Researcher: The target is thioredoxin, with this sequence: MRIEVLGTGCAKCNKMEENVRKAVEELDIQAEIEKVSDIGKIIEYGVMTTPALVIDGEVKASGRIVDVDTIKKWLKGET

The starting minibinder has this sequence: SLRRKIRRFRRELREAYKEVREQYSKKAAKKVKKIIDEALEDVEKVDSEEALEEIRREAAREILKISEAD

Modelled complex:
Amino acid sequence: MRIEVLGTGCAKCNKMEENVRKAVEELDIQAEIEKVSDIGKIIEYGVMTTPALVIDGEVKASGRIVDVDTIKKWLKGET
Amino acid sequence: SLRRKIRRFRRELREAYKEVREQYSKKAAKKVKKIIDEALEDVEKVDSEEALEEIRREAAREILKISEAD
Repeated sequence: MRIEVLGTGCAKCNKMEENVRKAVEELDIQAEIEKVSDIGKIIEYGVMTTPALVIDGEVKASGRIVDVDTIKKWLKGET
Repeated sequence: SLRRKIRRFRRELREAYKEVREQYSKKAAKKVKKIIDEALEDVEKVDSEEALEEIRREAAREILKISEAD
């Protein structure tokens, strides 16, 4: 499982990454978590706002911080 | 088709503004709205997918700079 947090380290981006790490820990799953800060790569995802969350290549959110419980649902394959 | 891609781009712009208005400062939201209004005007004259993509990339770059600065 590959999780990408798009953003350059603003407070909102850091909070999103914290929430992702907490969700992964609470589910006790193995996941690769990467922070993507290159604007060109962010644009290639079709994203115009940060922070953004990409799970296995699918953009789940942009322009907002997502809470831990919602991330856990997405990691379990729930919509 | 070019028409479908233009409609998708307009929808993406509206969604981006909604997120910025709800999550960012009023100053950032005003800057993003100005960028979106210019992009919407530019796409009215577009006649190729290449021209549409140039507009999309430029708008996204400008909005992302505002998002990161906020």

Modeller: All structures and effects on binding described here come from computation, with no experimental measurement behind them.

Researcher: The binder's Glu19, in the first helix, lies against the target's Gly63. What does Glu19→Lys do?

Modeller: The modelled interface is essentially unchanged, so the parent sequence stays. Lysine hydrogen-bonds to the target's Ser62, including its backbone, while the binder's Tyr24 leaves Gly63. The gains and losses may cancel.

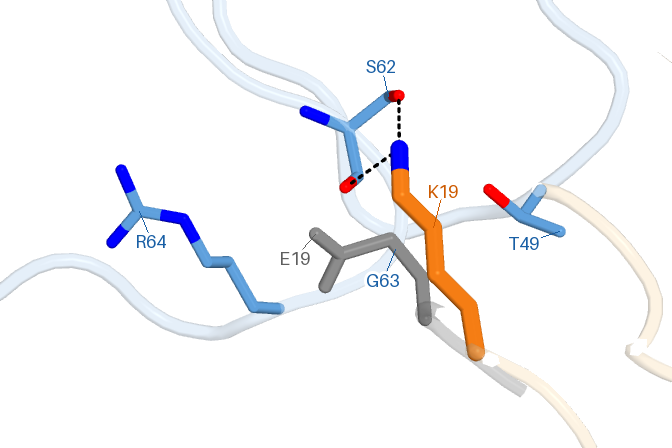
Glu19→Lys near the target's Thr49, Ser62, Gly63 and Arg64, with the old side chain gray, the new one orange and target residues blue. Here and below, any dashes link polar atoms that lie close in one sampled model; the text follows the consensus of the predictions, so the two can differ.

Researcher: In the same helix, Phe9 rests on the target's Met48. How about Phe9→Val?

Modeller: The modelled interface holds level, and the mutation is not kept. Valine makes no lasting target contact, and the binder's Tyr24 leaves the target's Gly63, but Gln23 hydrogen-bonds to that glycine's backbone and the binder's Arg57 meets the target's Ile43. The ring seems dispensable, perhaps because other binder residues also cover Met48.

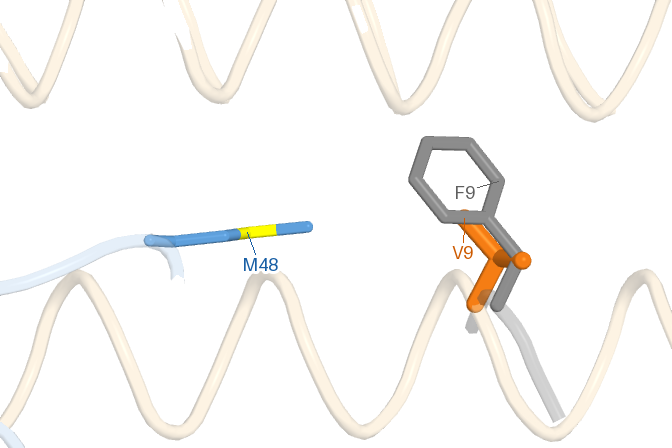
Phe9→Val beside the target's Met48.

Researcher: Gln23, also in the first helix, touches the target's Arg64. What happens with Gln23→Met?

Modeller: The modelled interface improves, and this mutant becomes the parent sequence. Methionine contacts the target's Lys12, Pro51 and Ile65 as well as Arg64. Its flexible, nonpolar side chain probably suits the proline, the isoleucine and the hydrocarbon stems of the charged residues. The binder's Glu19 also gains a hydrogen bond to the target's Thr49, and Leu64 reaches the target's Ile39, although Phe9 comes off Met48.

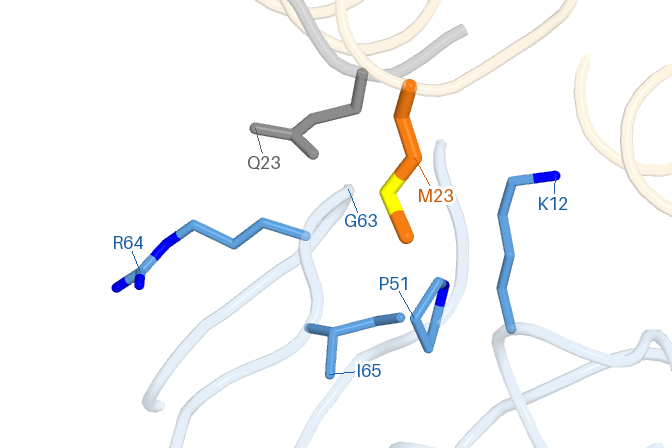
Gln23→Met among the target's Lys12, Pro51, Arg64 and Ile65.

Researcher: Val32, in the binder's second helix, has no persistent contact with the target. Does Val32→Ala matter?

Modeller: It makes no appreciable difference to the modelled interface, and valine stays. Alanine is likewise out of contact, and the binder apparently tolerates a smaller residue here.

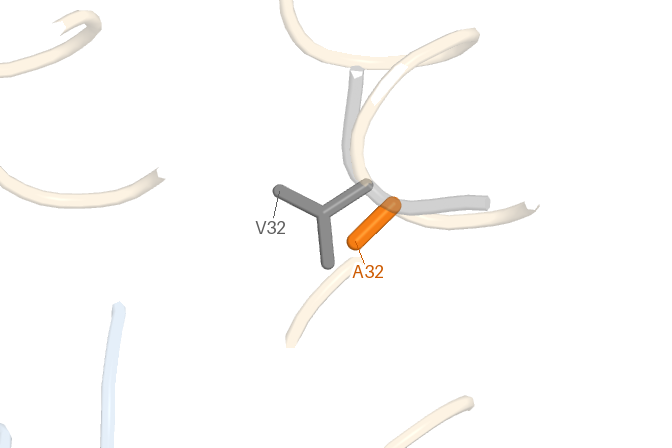
Val32→Ala, with no target residue near enough to draw.

Researcher: The binder's loop residue Tyr24 touches the target's Lys12 and hydrogen-bonds to the backbone of Thr50. What about Tyr24→Phe?

Modeller: The modelled interface deteriorates, so tyrosine is retained. Phenylalanine only grazes the target's Lys12, Thr50 and Gly63. The binder's Ser67 picks up a hydrogen bond to Thr50 and Phe9 returns to Met48, but Leu64 loses the target's Ile39. The tyrosine hydroxyl likely anchors the ring to the target backbone.

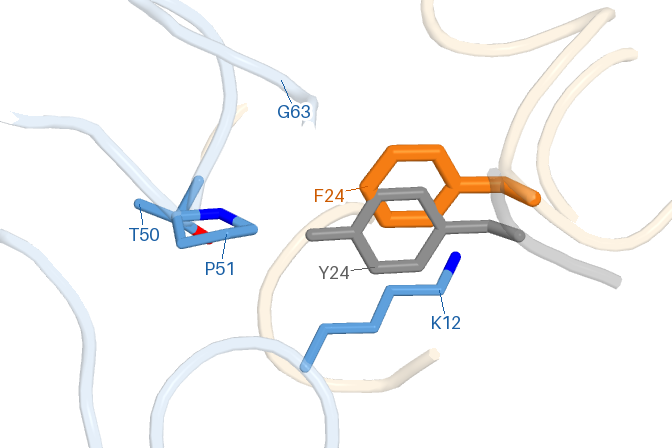
Tyr24→Phe near the target's Lys12, Thr50, Pro51 and Gly63.

Researcher: Ile36, in the second helix, makes no regular target contact. How does Ile36→Val fare?

Modeller: This mutation improves the modelled interface and joins Met23 in the parent sequence. Valine has no regular target contact either, so the contacts don't explain the gain. A subtle change in how the binder's helices fit together is one possibility.

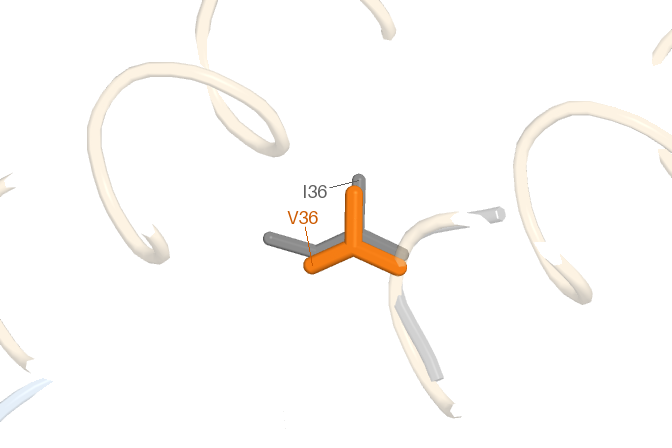
Ile36→Val, with no target residue close enough to show.

Researcher: Met23 now touches the target's Lys12, Arg64 and Ile65, and its backbone hydrogen-bonds to Lys12. What follows from Met23→Asp?

Modeller: The modelled interface deteriorates sharply, and methionine stays. No reliable bound arrangement emerges. Despite the positive charges nearby, a short carboxylate is probably a poor replacement for a long nonpolar chain.

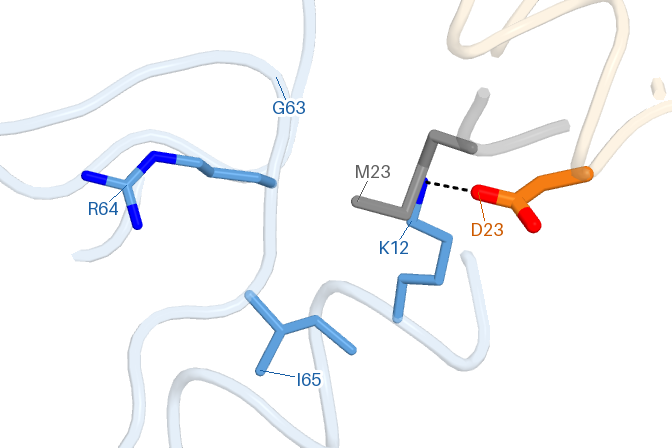
Met23→Asp near the target's Lys12, Arg64 and Ile65.

Researcher: In the third helix, Ala60 sits against the target's Ile43 and Met48. And Ala60→Gly?

Modeller: There is a large deterioration in the modelled interface, so the mutation is dropped. The binder's placement becomes uncertain. Glycine removes a methyl group from a hydrophobic contact and tends to destabilize helices, and either could contribute.

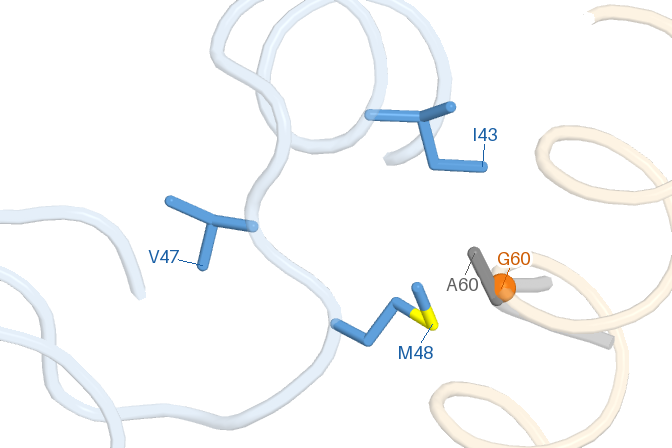
Ala60→Gly beside the target's Ile43, Val47 and Met48.

Researcher: The binder's Ile63, a turn further along, also touches the target's Met48. What does Ile63→Met give?

Modeller: The modelled interface deteriorates greatly, leaving the parent sequence as it is. There is no dependable pose from which to read contacts. Methionine is also hydrophobic, so isoleucine's compact, branched shape may be what counts.

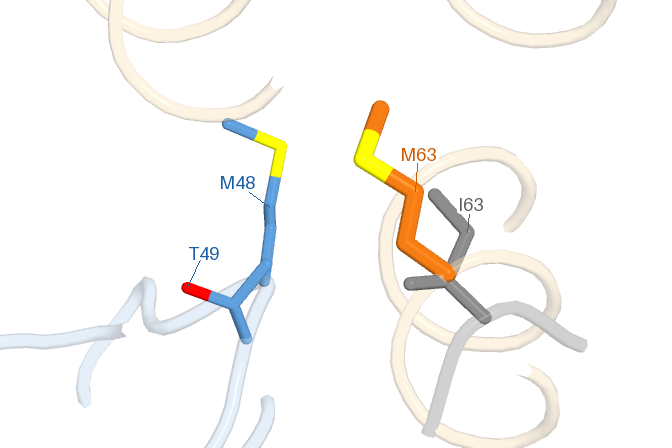
Ile63→Met beside the target's Met48 and Thr49.

Researcher: With Val36 in place, Tyr24 still contacts the target's Lys12 and bonds to the Thr50 backbone. What does Tyr24→Phe do in this background?

Modeller: Here the modelled interface deteriorates severely, and tyrosine again stays. Phenylalanine keeps the Lys12 contact but cannot make the hydrogen bond. The binder's Ser67 bonds to Thr50 instead, while Glu19, Met23 and Ala60 each lose some target contact. Both backgrounds suggest that the hydroxyl helps position the binder.

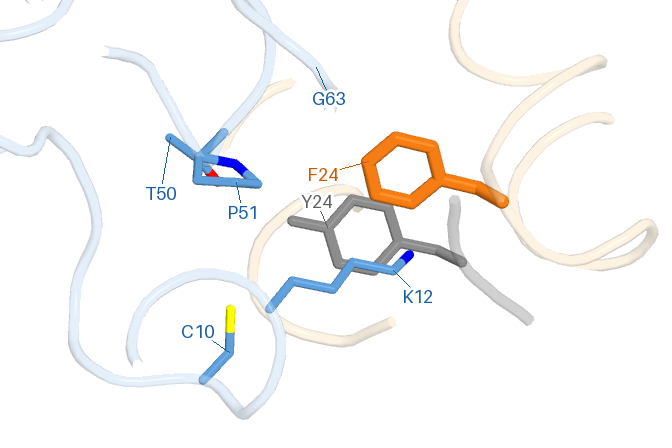
Tyr24→Phe near the target's Cys10, Lys12, Thr50 and Pro51.

Researcher: Met23→Gln restores the starting residue where methionine meets the target's Lys12, Arg64 and Ile65. How does that mutant compare?

Modeller: Its modelled interface deteriorates markedly, so it is discarded. The complex is not predicted with confidence. A polar amide seems less suited to this patch than methionine, though that doesn't explain why the starting design could settle into place with glutamine.

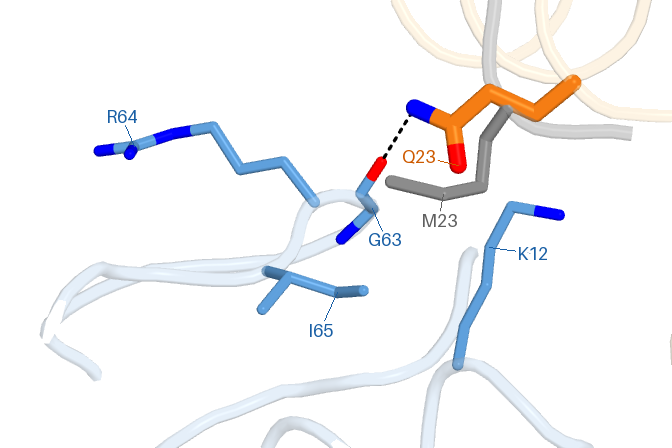
Met23→Gln near the target's Lys12, Arg64 and Ile65.

Researcher: What about Ile63→Leu, at the binder's contact with the target's Met48?

Modeller: The modelled interface again deteriorates steeply, and isoleucine remains. The mutant finds no well-defined position on the target. Leucine is the same size but branches further from the backbone, which supports the idea that shape matters here.

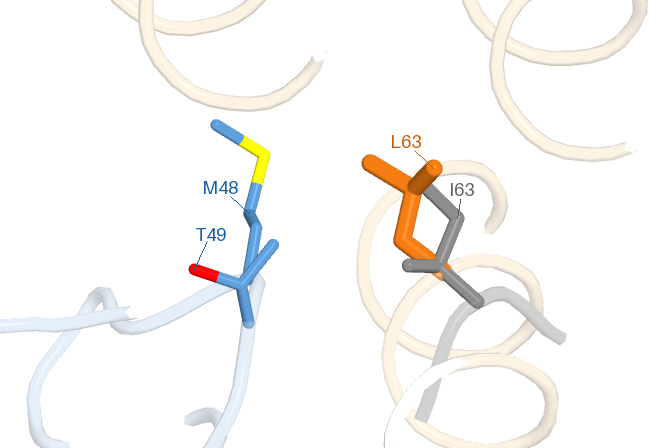
Ile63→Leu beside the target's Met48 and Thr49.

Researcher: And Met23→Tyr, at the position facing the target's Lys12, Arg64 and Ile65?

Modeller: A major deterioration of the modelled interface rules it out. Tyrosine retains only Arg64. The binder's Glu19 and Arg57 lose their target contacts, and new hydrogen bonds from Ser67 and Glu68 don't compensate. A rigid ring probably cannot follow this surface as methionine does.

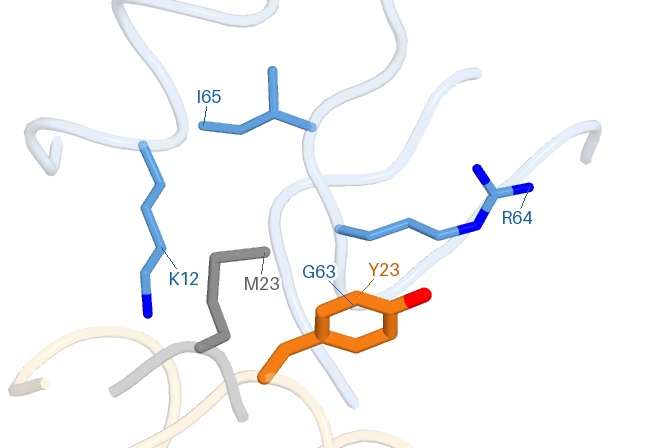
Met23→Tyr near the target's Lys12, Arg64 and Ile65.

Researcher: Arg61, in the third helix, leans on the target's Ile43. What is the effect of Arg61→Lys?

Modeller: The modelled interface deteriorates substantially, and arginine is kept. Lysine preserves the charge and still touches Ile43, and the binder's Arg56 even gains a hydrogen bond to the backbone of the target's Gly46. These contacts don't account for the result.

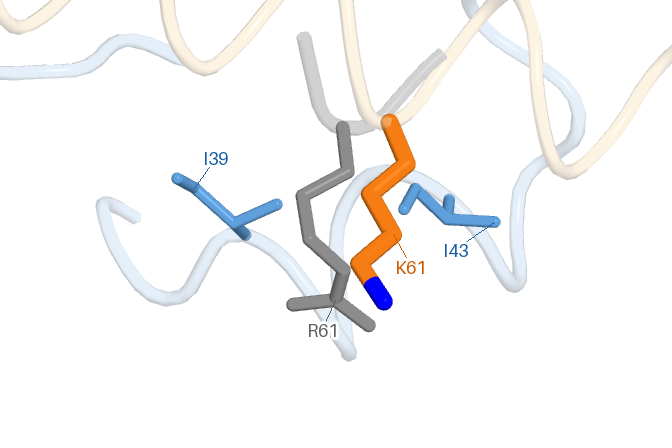
Arg61→Lys beside the target's Ile39 and Ile43.

Researcher: Ile63→Ala shortens a binder side chain that meets the target's Met48. How does it do?

Modeller: The modelled interface deteriorates heavily, so the parent sequence stands. Alanine still touches Met48, but the binder's Glu19 trades its hydrogen bond with the target's Thr49 for a salt bridge with Arg64. Met23 loses its backbone bond to Lys12, and Arg61 leaves Ile43. Taken with methionine and leucine, this suggests that isoleucine's particular shape helps seat the whole binder.

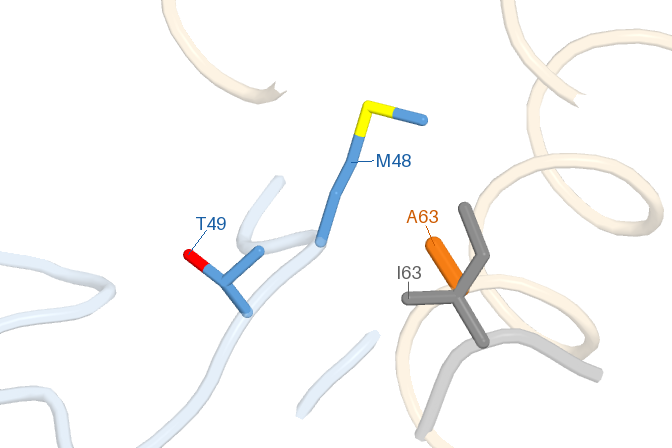
Ile63→Ala beside the target's Met48 and Thr49.

Researcher: The binder's Leu64, in the third helix, contacts the target's Ile39, Ile42, Met48 and Thr49. What comes of Leu64→Val?

Modeller: The modelled interface deteriorates by a wide margin, and leucine stays. The docking is too uncertain to assign contacts. Valine is shorter and less favorable in a helix, so it may fail to fill this largely hydrophobic site.

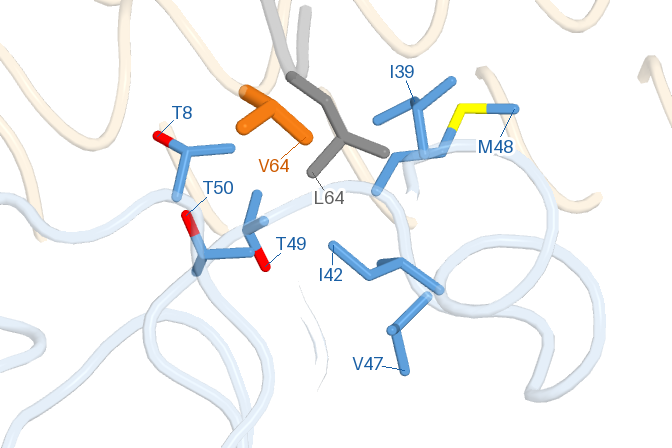
Leu64→Val near the target's Ile39, Ile42, Met48 and Thr49.

Researcher: Next to it, the binder's Lys65 just brushes the target's Ile39. What about Lys65→Ala?

Modeller: This mutant's modelled interface deteriorates drastically, and it is set aside. No trustworthy complex is predicted. The loss of so faint a contact hardly explains that.

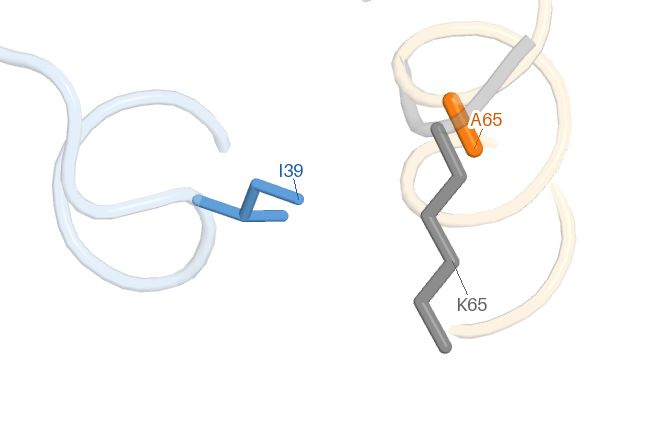
Lys65→Ala near the target's Ile39.

Researcher: Glu19 now hydrogen-bonds to the target's Thr49 and touches Gly63. How does Glu19→Phe turn out?

Modeller: The modelled interface deteriorates strongly, so glutamate is retained. The ring spreads over the target's Thr49, Thr50, Pro51 and Gly63, but the hydrogen bond is gone. The binder's Met23 also loses the target's Arg64, and Tyr24 loses its bond to the Thr50 backbone. Since flexible, polar lysine was tolerated in the starting design, the ring may be displacing its neighbors.

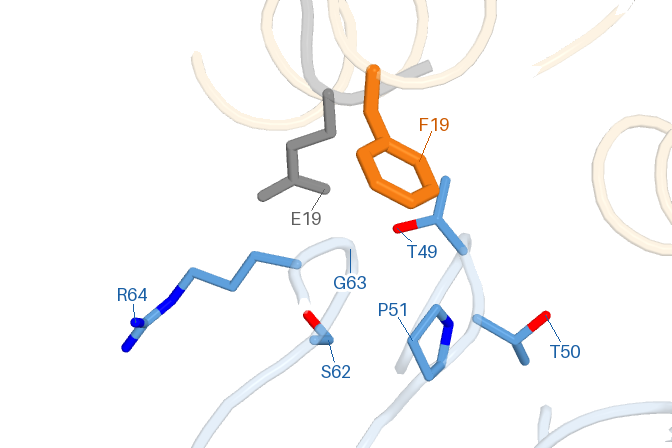
Glu19→Phe near the target's Thr49, Thr50, Pro51 and Gly63.

Researcher: Ser67, near the end of the third helix, lightly touches the target's Thr8 and Thr50. What does Ser67→Gln do?

Modeller: The modelled interface improves greatly, and the mutation enters the parent sequence. Glutamine hydrogen-bonds to the backbone of the target's Met48 and Thr50 and lies against Thr49. Its longer reach and its amide, which can both donate and accept hydrogen bonds, likely suit this loop. The binder's Tyr24 also adds a hydrogen bond to Thr50, and Arg57 forms a salt bridge with the target's Glu44.

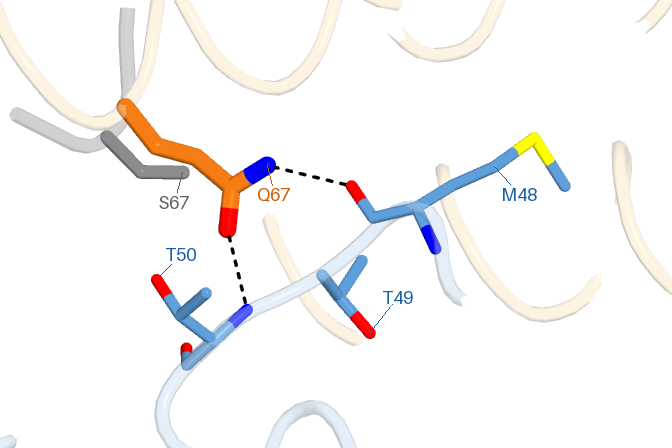
Ser67→Gln beside the target's Met48, Thr49 and Thr50.

Researcher: Which design is best overall?

Modeller: The one carrying Gln23→Met, Ile36→Val and Ser67→Gln. Its modelled interface improves greatly on the starting one and is predicted with confidence.

Its sequence is: SLRRKIRRFRRELREAYKEVREMYSKKAAKKVKKIVDEALEDVEKVDSEEALEEIRREAAREILKIQEAD

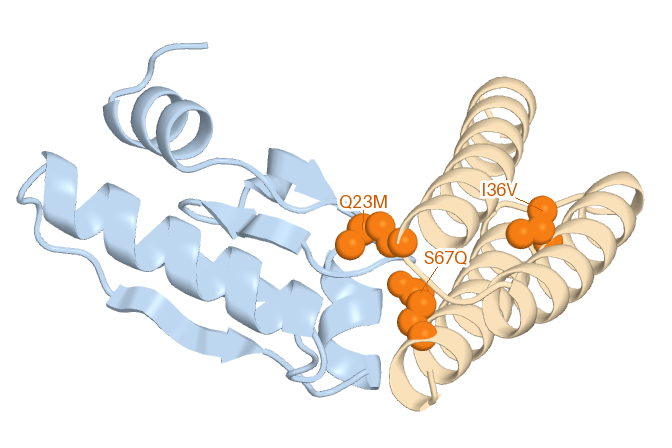
The final complex, with the target pale blue, the binder pale orange and side chains that differ from the start as orange spheres.

Researcher: What does this target want from a binder?

Modeller: The predictions favor closely fitted hydrophobic side chains over the target's Ile39, Ile42, Ile43 and Met48, supplied here by the binder's Ala60, Ile63 and Leu64. Leu13 and Ala16 also cover Met48, while Phe9 appears replaceable. At binder position 23, flexible, nonpolar methionine is preferred against the target's Lys12, Pro51, Arg64 and Ile65.

Along the target's loop from Met48 to Thr50, they favor hydrogen-bonding groups with enough reach: the amide of the binder's Gln67, the hydroxyl of Tyr24 and a polar residue such as Glu19. They also favor keeping the binder's Val36, Arg61 and Lys65, for reasons the contacts leave unclear.

The changes they disfavor in the binder are aromatic rings at 19 or 23, aspartate or glutamine at 23, removing the hydroxyl at 24, and shrinking or reshaping the side chains at 60, 63 and 64, even with a chemically similar residue.